This site on the molybdopterin synthase sulfur carrier subunit from Eubacteriales posed a mixed chemical problem. A hydrophobic C-terminal strand offered nonpolar side chains to cover and backbone groups to satisfy, while the neighbouring surface set arginines and glutamates beside an exposed phenylalanine.

Target sequence: MTVKFFAYLREKDFAGTKELTCPPAPTVRALGEALCERFGPKFRAEFFSPTGAELGEKIIVMVNGRRVEFLSGLDTPLKDSDTVQIFPVVAGG

Starting nanobody: EVQLVESGGGLVQPGRSLTLSCAASGFPLEENEAGWYRQAPGKQRELVAAIMRERIDYADSVKGRFTISRDNAKNSIYLQMNSLRPEDTALYYCALEILPTDGDYEFIVRYWGQGTQVTVSS

All structures and outcomes here were computed, with effects on binding inferred from modelled complexes and never measured. Residues are numbered sequentially along each chain, without an antibody numbering scheme.

At the start, the binder's CDR3 ran along the target strand, with backbone hydrogen bonds from I108 to target P88 and V90, and from R110 to target V90 and G92. Binder E33, Y37 and E97 engaged target R67, binder D57 paired with target R66, and binder L47 and A50 lay against target F70.

## Variant 1

The E31D, E106Q variant was predicted to gain affinity and became the working design. Binder residue 31 had no lasting contact in either form. Q106 kept the glutamate's light touch on target F6 and A7 and also brushed P88, while binder L99 settled against target F87. A neutral amide may suit these nonpolar surroundings better, although neither mutation was tested alone.

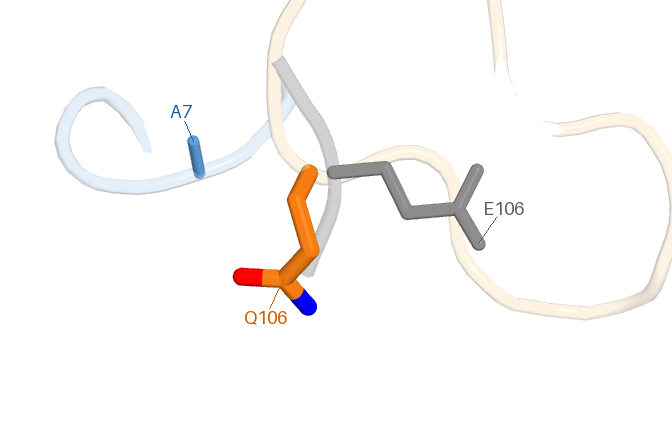
E106Q near target A7, with the old side chain gray, the new one orange and the target's residues blue. Throughout, dashed lines are the polar contacts of just the one model drawn; a bond that most other predictions lack is treated as absent in the text.

## Variant 2

In silico, I108L with V109I lowered affinity, and the pair was dropped. L108 kept the backbone hydrogen bonds and its contact with target I60 but traded F87 for V89. Where V109 had rested on target V90, isoleucine only grazed V90, A91 and G92. Both mutations preserved hydrophobicity, suggesting that shape mattered along this strand.

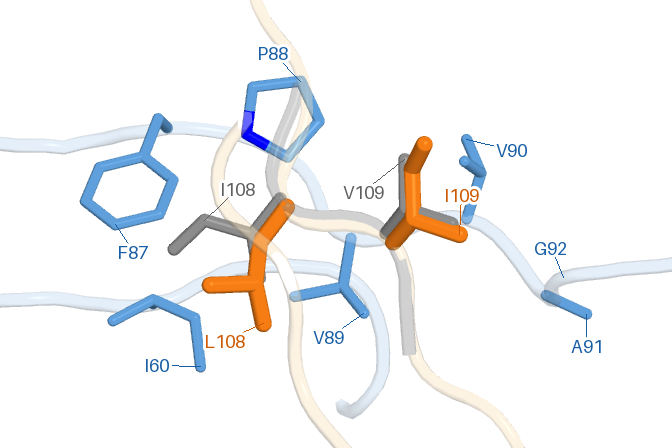
I108L and V109I beside target I60 and F87 through G92.

## Variant 3

The F107W, V109L variant's modelled grip was looser than the working design's. W107 still met target A7, P88 and V90 but lost the phenylalanine's contact with Y8. L109 stayed on target V90 and extended to G92. Either larger side chain could have been responsible, and neither was kept.

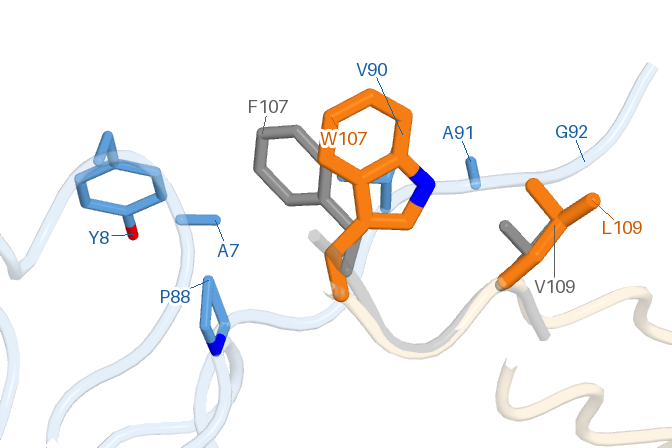
F107W and V109L with target A7, Y8, P88 and V90 through G92.

## Variant 4

The P28T, F107W, V109L variant performed worse than the working design in the predictions. Binder residue 28 made no stable contact before or after. W107 again lost target Y8, and residue 109 now left target V90 for G92. Adding the CDR1 mutation did not rescue the pair.

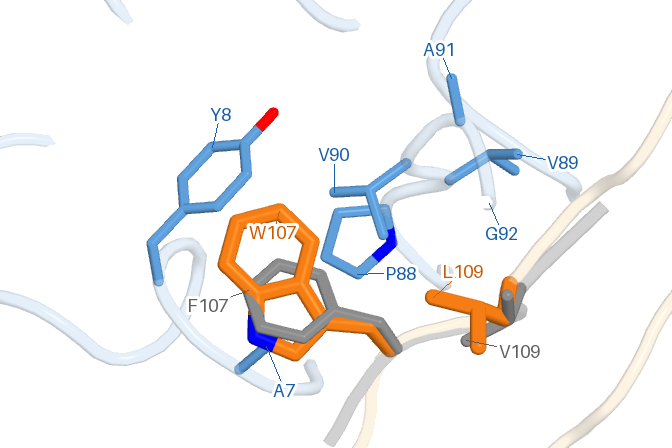
F107W and V109L against target A7, Y8 and P88 through G92.

## Variant 5

With R55E, D57L and Q106H, the binder's predicted affinity fell sharply. E55 turned a like-charge encounter with target R66 into a salt bridge, but L57 gave up the aspartate's bridge to that arginine and lay against target E69 and F70. Residue 106 remained peripheral, and binder L47 lost target R67. The relocated charge pair may have been a poor substitute for the original.

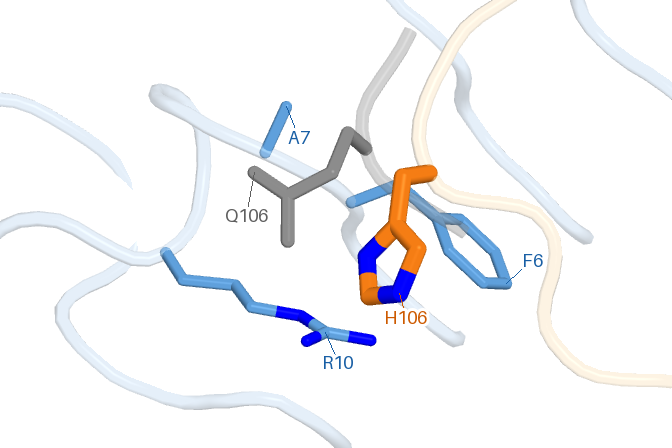
Q106H near target F6, A7 and R10.

## Variant 6

The R55E, Y105W, R110N variant was expected to lose much of its affinity. Previously, R55 had met target R66, Y105 had grazed target A7, and R110 had lain on target V89 while bonding to the strand backbone. The variant could not be placed reliably on the target, so no new contacts were available to explain the loss.

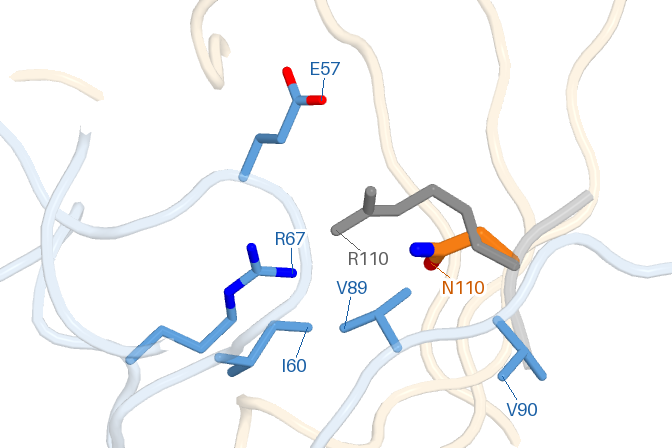
R110N, with the variant laid onto the earlier design's pose, near target E57, I60, R67, V89 and V90.

## Variant 7

In silico, R55D, Y58M and Y111Q lowered affinity greatly. The original residues had touched target R66, F70 (lightly) and G92, respectively. Removing the tyrosines may have cost useful packing, but the new binding mode was too uncertain to confirm that.

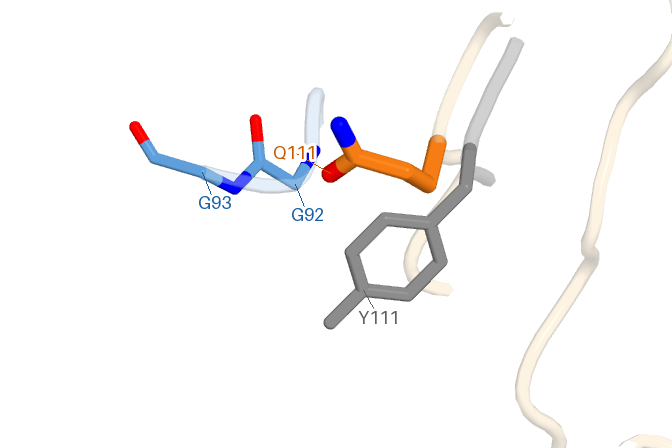
Y111Q beside target G92 and G93.

## Variant 8

The D57E, Y105H, F107V variant's predicted grip was about as tight as before, and the working design stayed unchanged. E57 preserved the salt bridge to target R66 and the contact with F70, while H105 brushed target A7 as tyrosine had. V107 lost target A7 and Y8, kept P88 and V90, and added V89. Binder Q44 gained a hydrogen bond to target E54, so gains may have balanced losses.

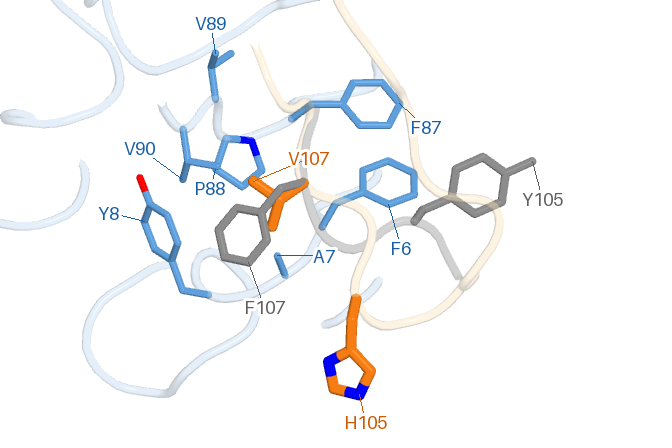
F107V and Y105H among target F6 through Y8 and F87 through V90.

## Variant 9

Against the target, the Q106P, F107W variant was computed to perform worse than the working design. P106 sat more firmly on target F6 but gave up light contacts with A7 and P88, and W107 once more lost target Y8. That loss or proline's restriction of the backbone could have contributed.

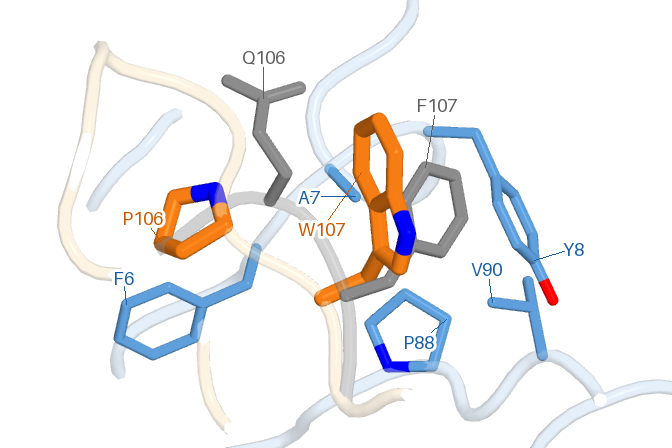
F107W and Q106P with target F6, A7, Y8, P88 and V90.

## Variant 10

V109A and R110G modified the binder, and its predicted affinity dropped steeply. The old side chains had covered target V90 and V89, respectively, and no dependable complex emerged without them. Glycine can still form backbone hydrogen bonds, but its flexibility, beside a trimmed neighbour, may have destabilised the paired strand.

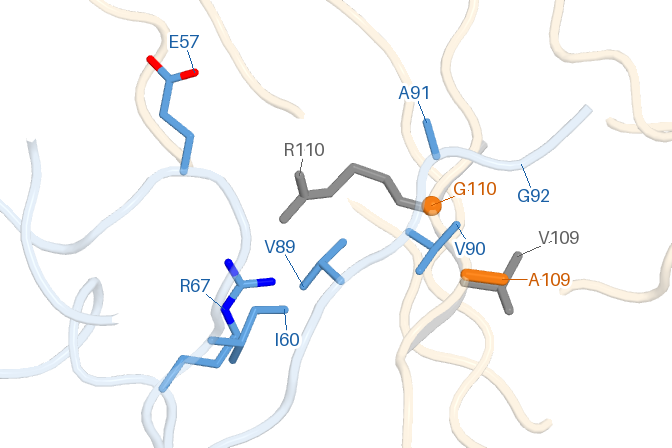
R110G and V109A near target I60, R67 and V89 through G92.

## Variant 11

The R55G, Y58P variant was predicted to lose affinity. G55 no longer reached target R66, and residue 58 shifted its faint contact from target F70 to R66. Binder D57 lost both target R66 and F70, and binder L47 lost target R67. These secondary losses suggested that the mutations had displaced CDR2.

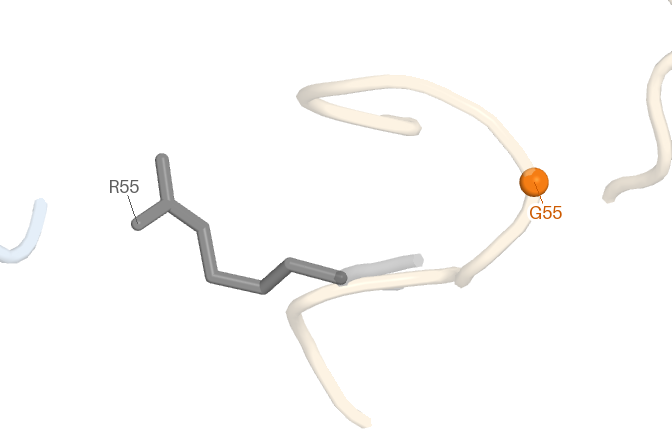
R55G, with the old binder laid onto the new pose and no target residue close enough to draw.

## Variant 12

In silico, Y105S, F107I and R110A left affinity about the same and were not adopted. S105 lost a marginal contact with target A7, while I107 retained target Y8, P88 and V90. A110 kept the backbone hydrogen bonds but no longer met target V89 or placed a positive charge near R67. Binder V109 also left target V90, and relief of repulsion may have offset the lost packing.

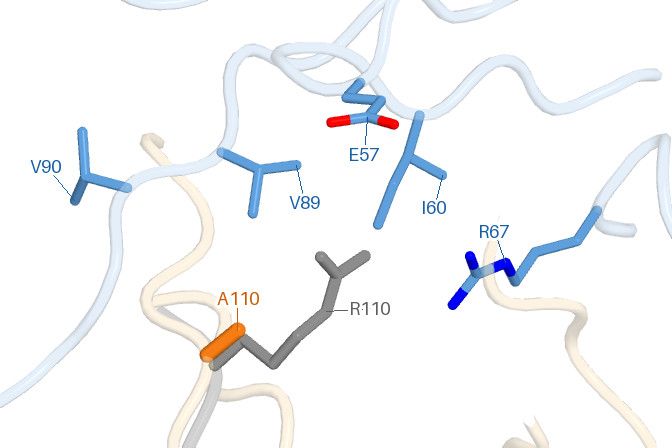
R110A near target E57, I60, R67, V89 and V90.

## Variant 13

The D57M, I108Y, Y111Q variant's computed grip was far looser than before. The mutations replaced the acid paired with target R66, the isoleucine on target I60 and F87, and the ring over target G92. Tyrosine may have been too bulky at 108, but the model gave no trustworthy arrangement from which to assign blame.

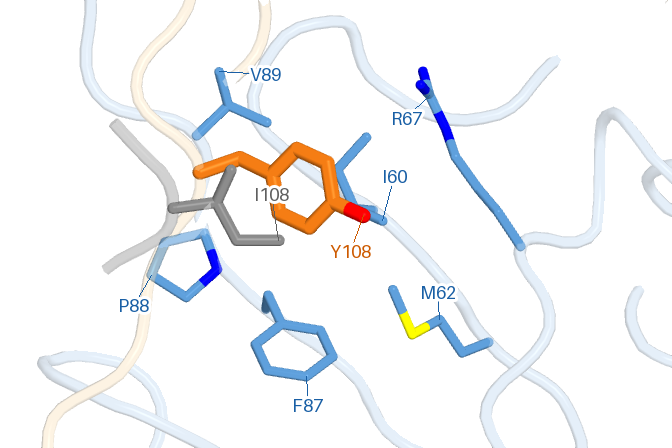
I108Y among target I60, M62, R67 and F87 through V89.

## Variant 14

The A34S, P100V, F107W variant performed better than the working design in the predictions and replaced it. Binder residues 34 and 100 had no persistent contact before or after. W107 kept target P88 but lost A7, Y8 and V90, while binder Q106 settled onto target F6. The contacts did not readily explain the gain. Since F107W had earlier accompanied losses, its new partners may have helped by shaping the loops.

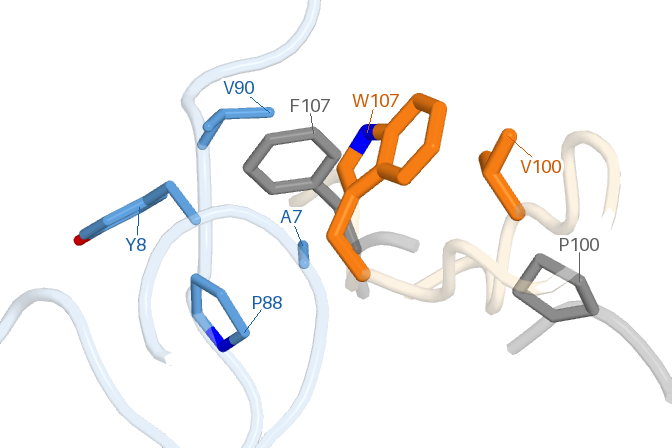
F107W and P100V with target A7, Y8, P88 and V90.

## Variant 15

With D57M and A59W, the binder's modelled affinity fell far below the new working design's. M57 stayed on target F70 but could not form the salt bridge to R66. Residue 59 went from grazing target F70 to leaning on E69, and binder Y105 lost a hydrogen bond to target E11. The missing acid was a plausible cause, as in variant 5, though it was not isolated.

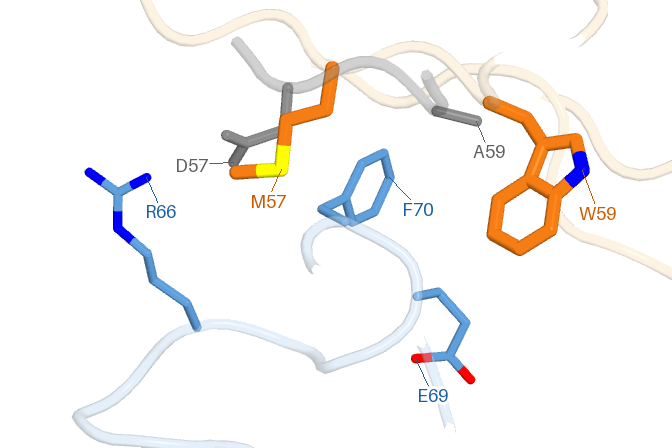
D57M and A59W beside target R66, E69 and F70.

## Variant 16

The W107F, V109Y variant was predicted to suffer a large loss of affinity. Residue 107 exchanged target P88 for A7 and V90. Y109 remained on target V90, but binder I108 lost target V89. Because phenylalanine had served at 107 in earlier working designs, the bulky tyrosine seemed the likelier cause.

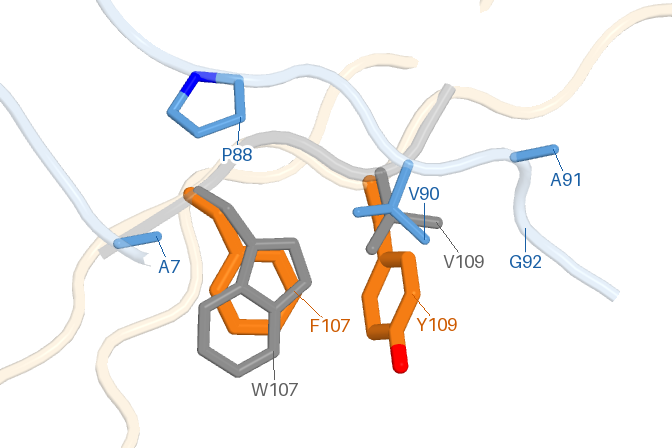
W107F and V109Y against target A7, P88 and V90 through G92.

## Variant 17

In silico, R53G with I56P raised affinity, and both entered the working design. Neither position held a steady contact with the target in either form. Between them, however, binder R55 withdrew from target R66. Glycine and proline may have reshaped the CDR2 turn and eased the repulsion between those arginines.

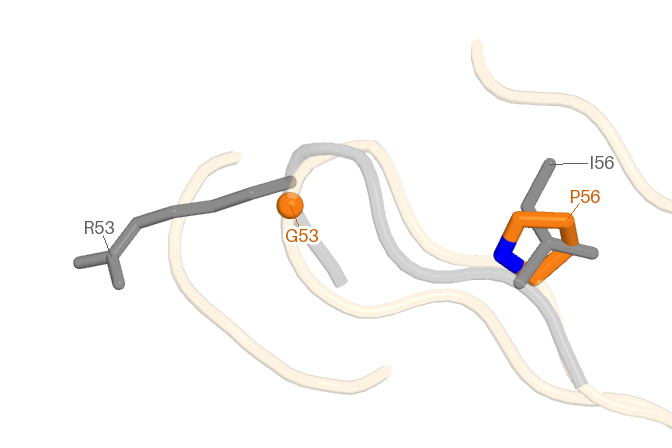
R53G and I56P, with no target residue near enough to be drawn.

## Variant 18

The N32Y, Q106A variant's predicted grip was much looser than before. Binder residue 32 remained without a lasting contact. A106 kept target F6 and added a backbone hydrogen bond to A7, but binder Y105 lost its bond to target E11 and binder W107 came off target V90. Those losses may have outweighed the new bond.

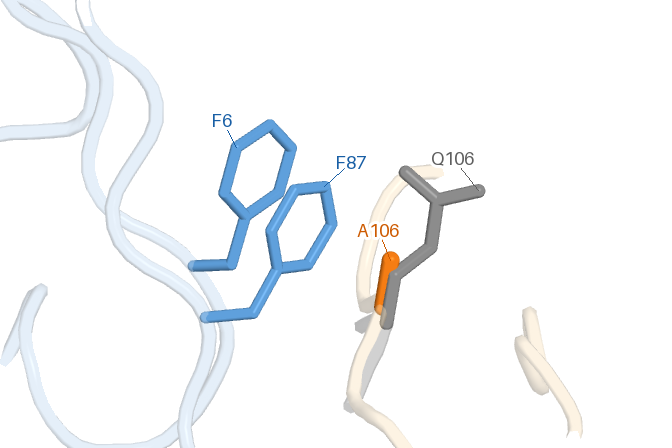
Q106A near target F6 and F87.

## Variant 19

The E97D, I108Y variant was computed to perform far worse than the working design. E97 had formed a salt bridge with target R67, and I108 had fitted against target I60, F87 and V89. No reliable binding geometry was found afterwards. A shorter acid might have missed the arginine, or tyrosine might have crowded the strand.

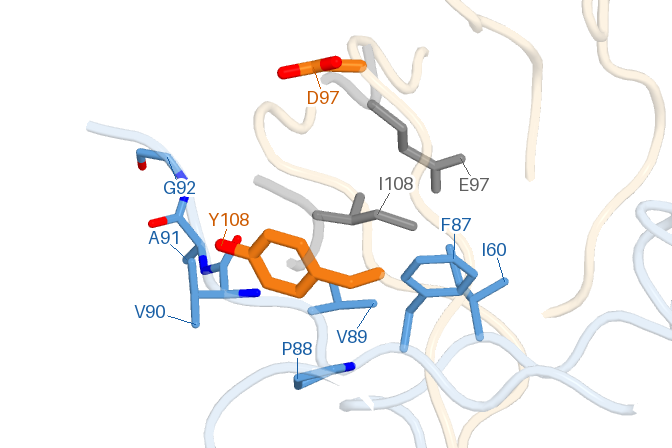
I108Y and E97D, with the variant laid onto the earlier design's pose, near target I60 and F87 through G92.

## The resulting design

Variant 17 was the best overall, carrying E31D, A34S, R53G, I56P, P100V, E106Q and F107W. It was predicted to bind far better than the starting nanobody, and its interface was modelled with confidence.

Final sequence: EVQLVESGGGLVQPGRSLTLSCAASGFPLEDNESGWYRQAPGKQRELVAAIMGERPDYADSVKGRFTISRDNAKNSIYLQMNSLRPEDTALYYCALEILVTDGDYQWIVRYWGQGTQVTVSS

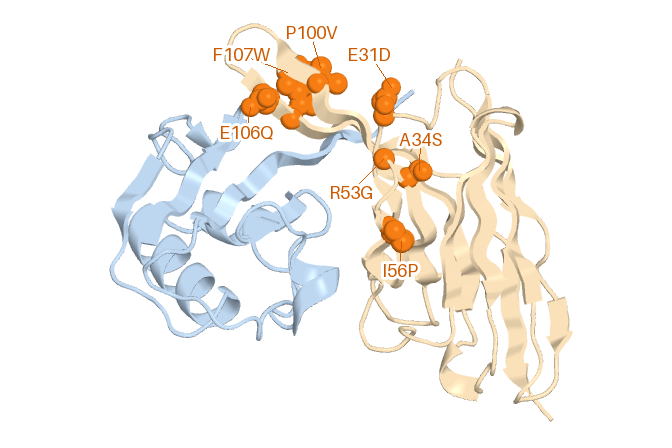
The final complex, with the target pale blue, the binder pale orange and side chains that differ from the start as orange spheres.

## What the target wanted

The predictions favored a CDR3 paired with the target's C-terminal strand through the backbones of binder residues 108 and 110. They favored isoleucine at 108, against target I60, F87 and V89, and valine at 109, on target V90. Every variant altering either fared worse, as did those replacing binder Y111, though always alongside other mutations. Binder position 107 accepted several hydrophobic side chains depending on context, and 110 tolerated alanine, whereas variants with glycine or asparagine there did very poorly.

On the charged surface, the favored designs met target R67 with binder E33, Y37 and E97, covered target F70 with binder L47 and A50, and offered target R66 an aspartate or glutamate at binder position 57. The best also held binder R55 clear of that arginine and, at the edge of the site, paired binder D104 with target K18 and binder Y105 with target E11. The predictions argued against a nonpolar residue at 57, tyrosine at 108 or 109, and CDR2 changes that pulled the acid away from target R66.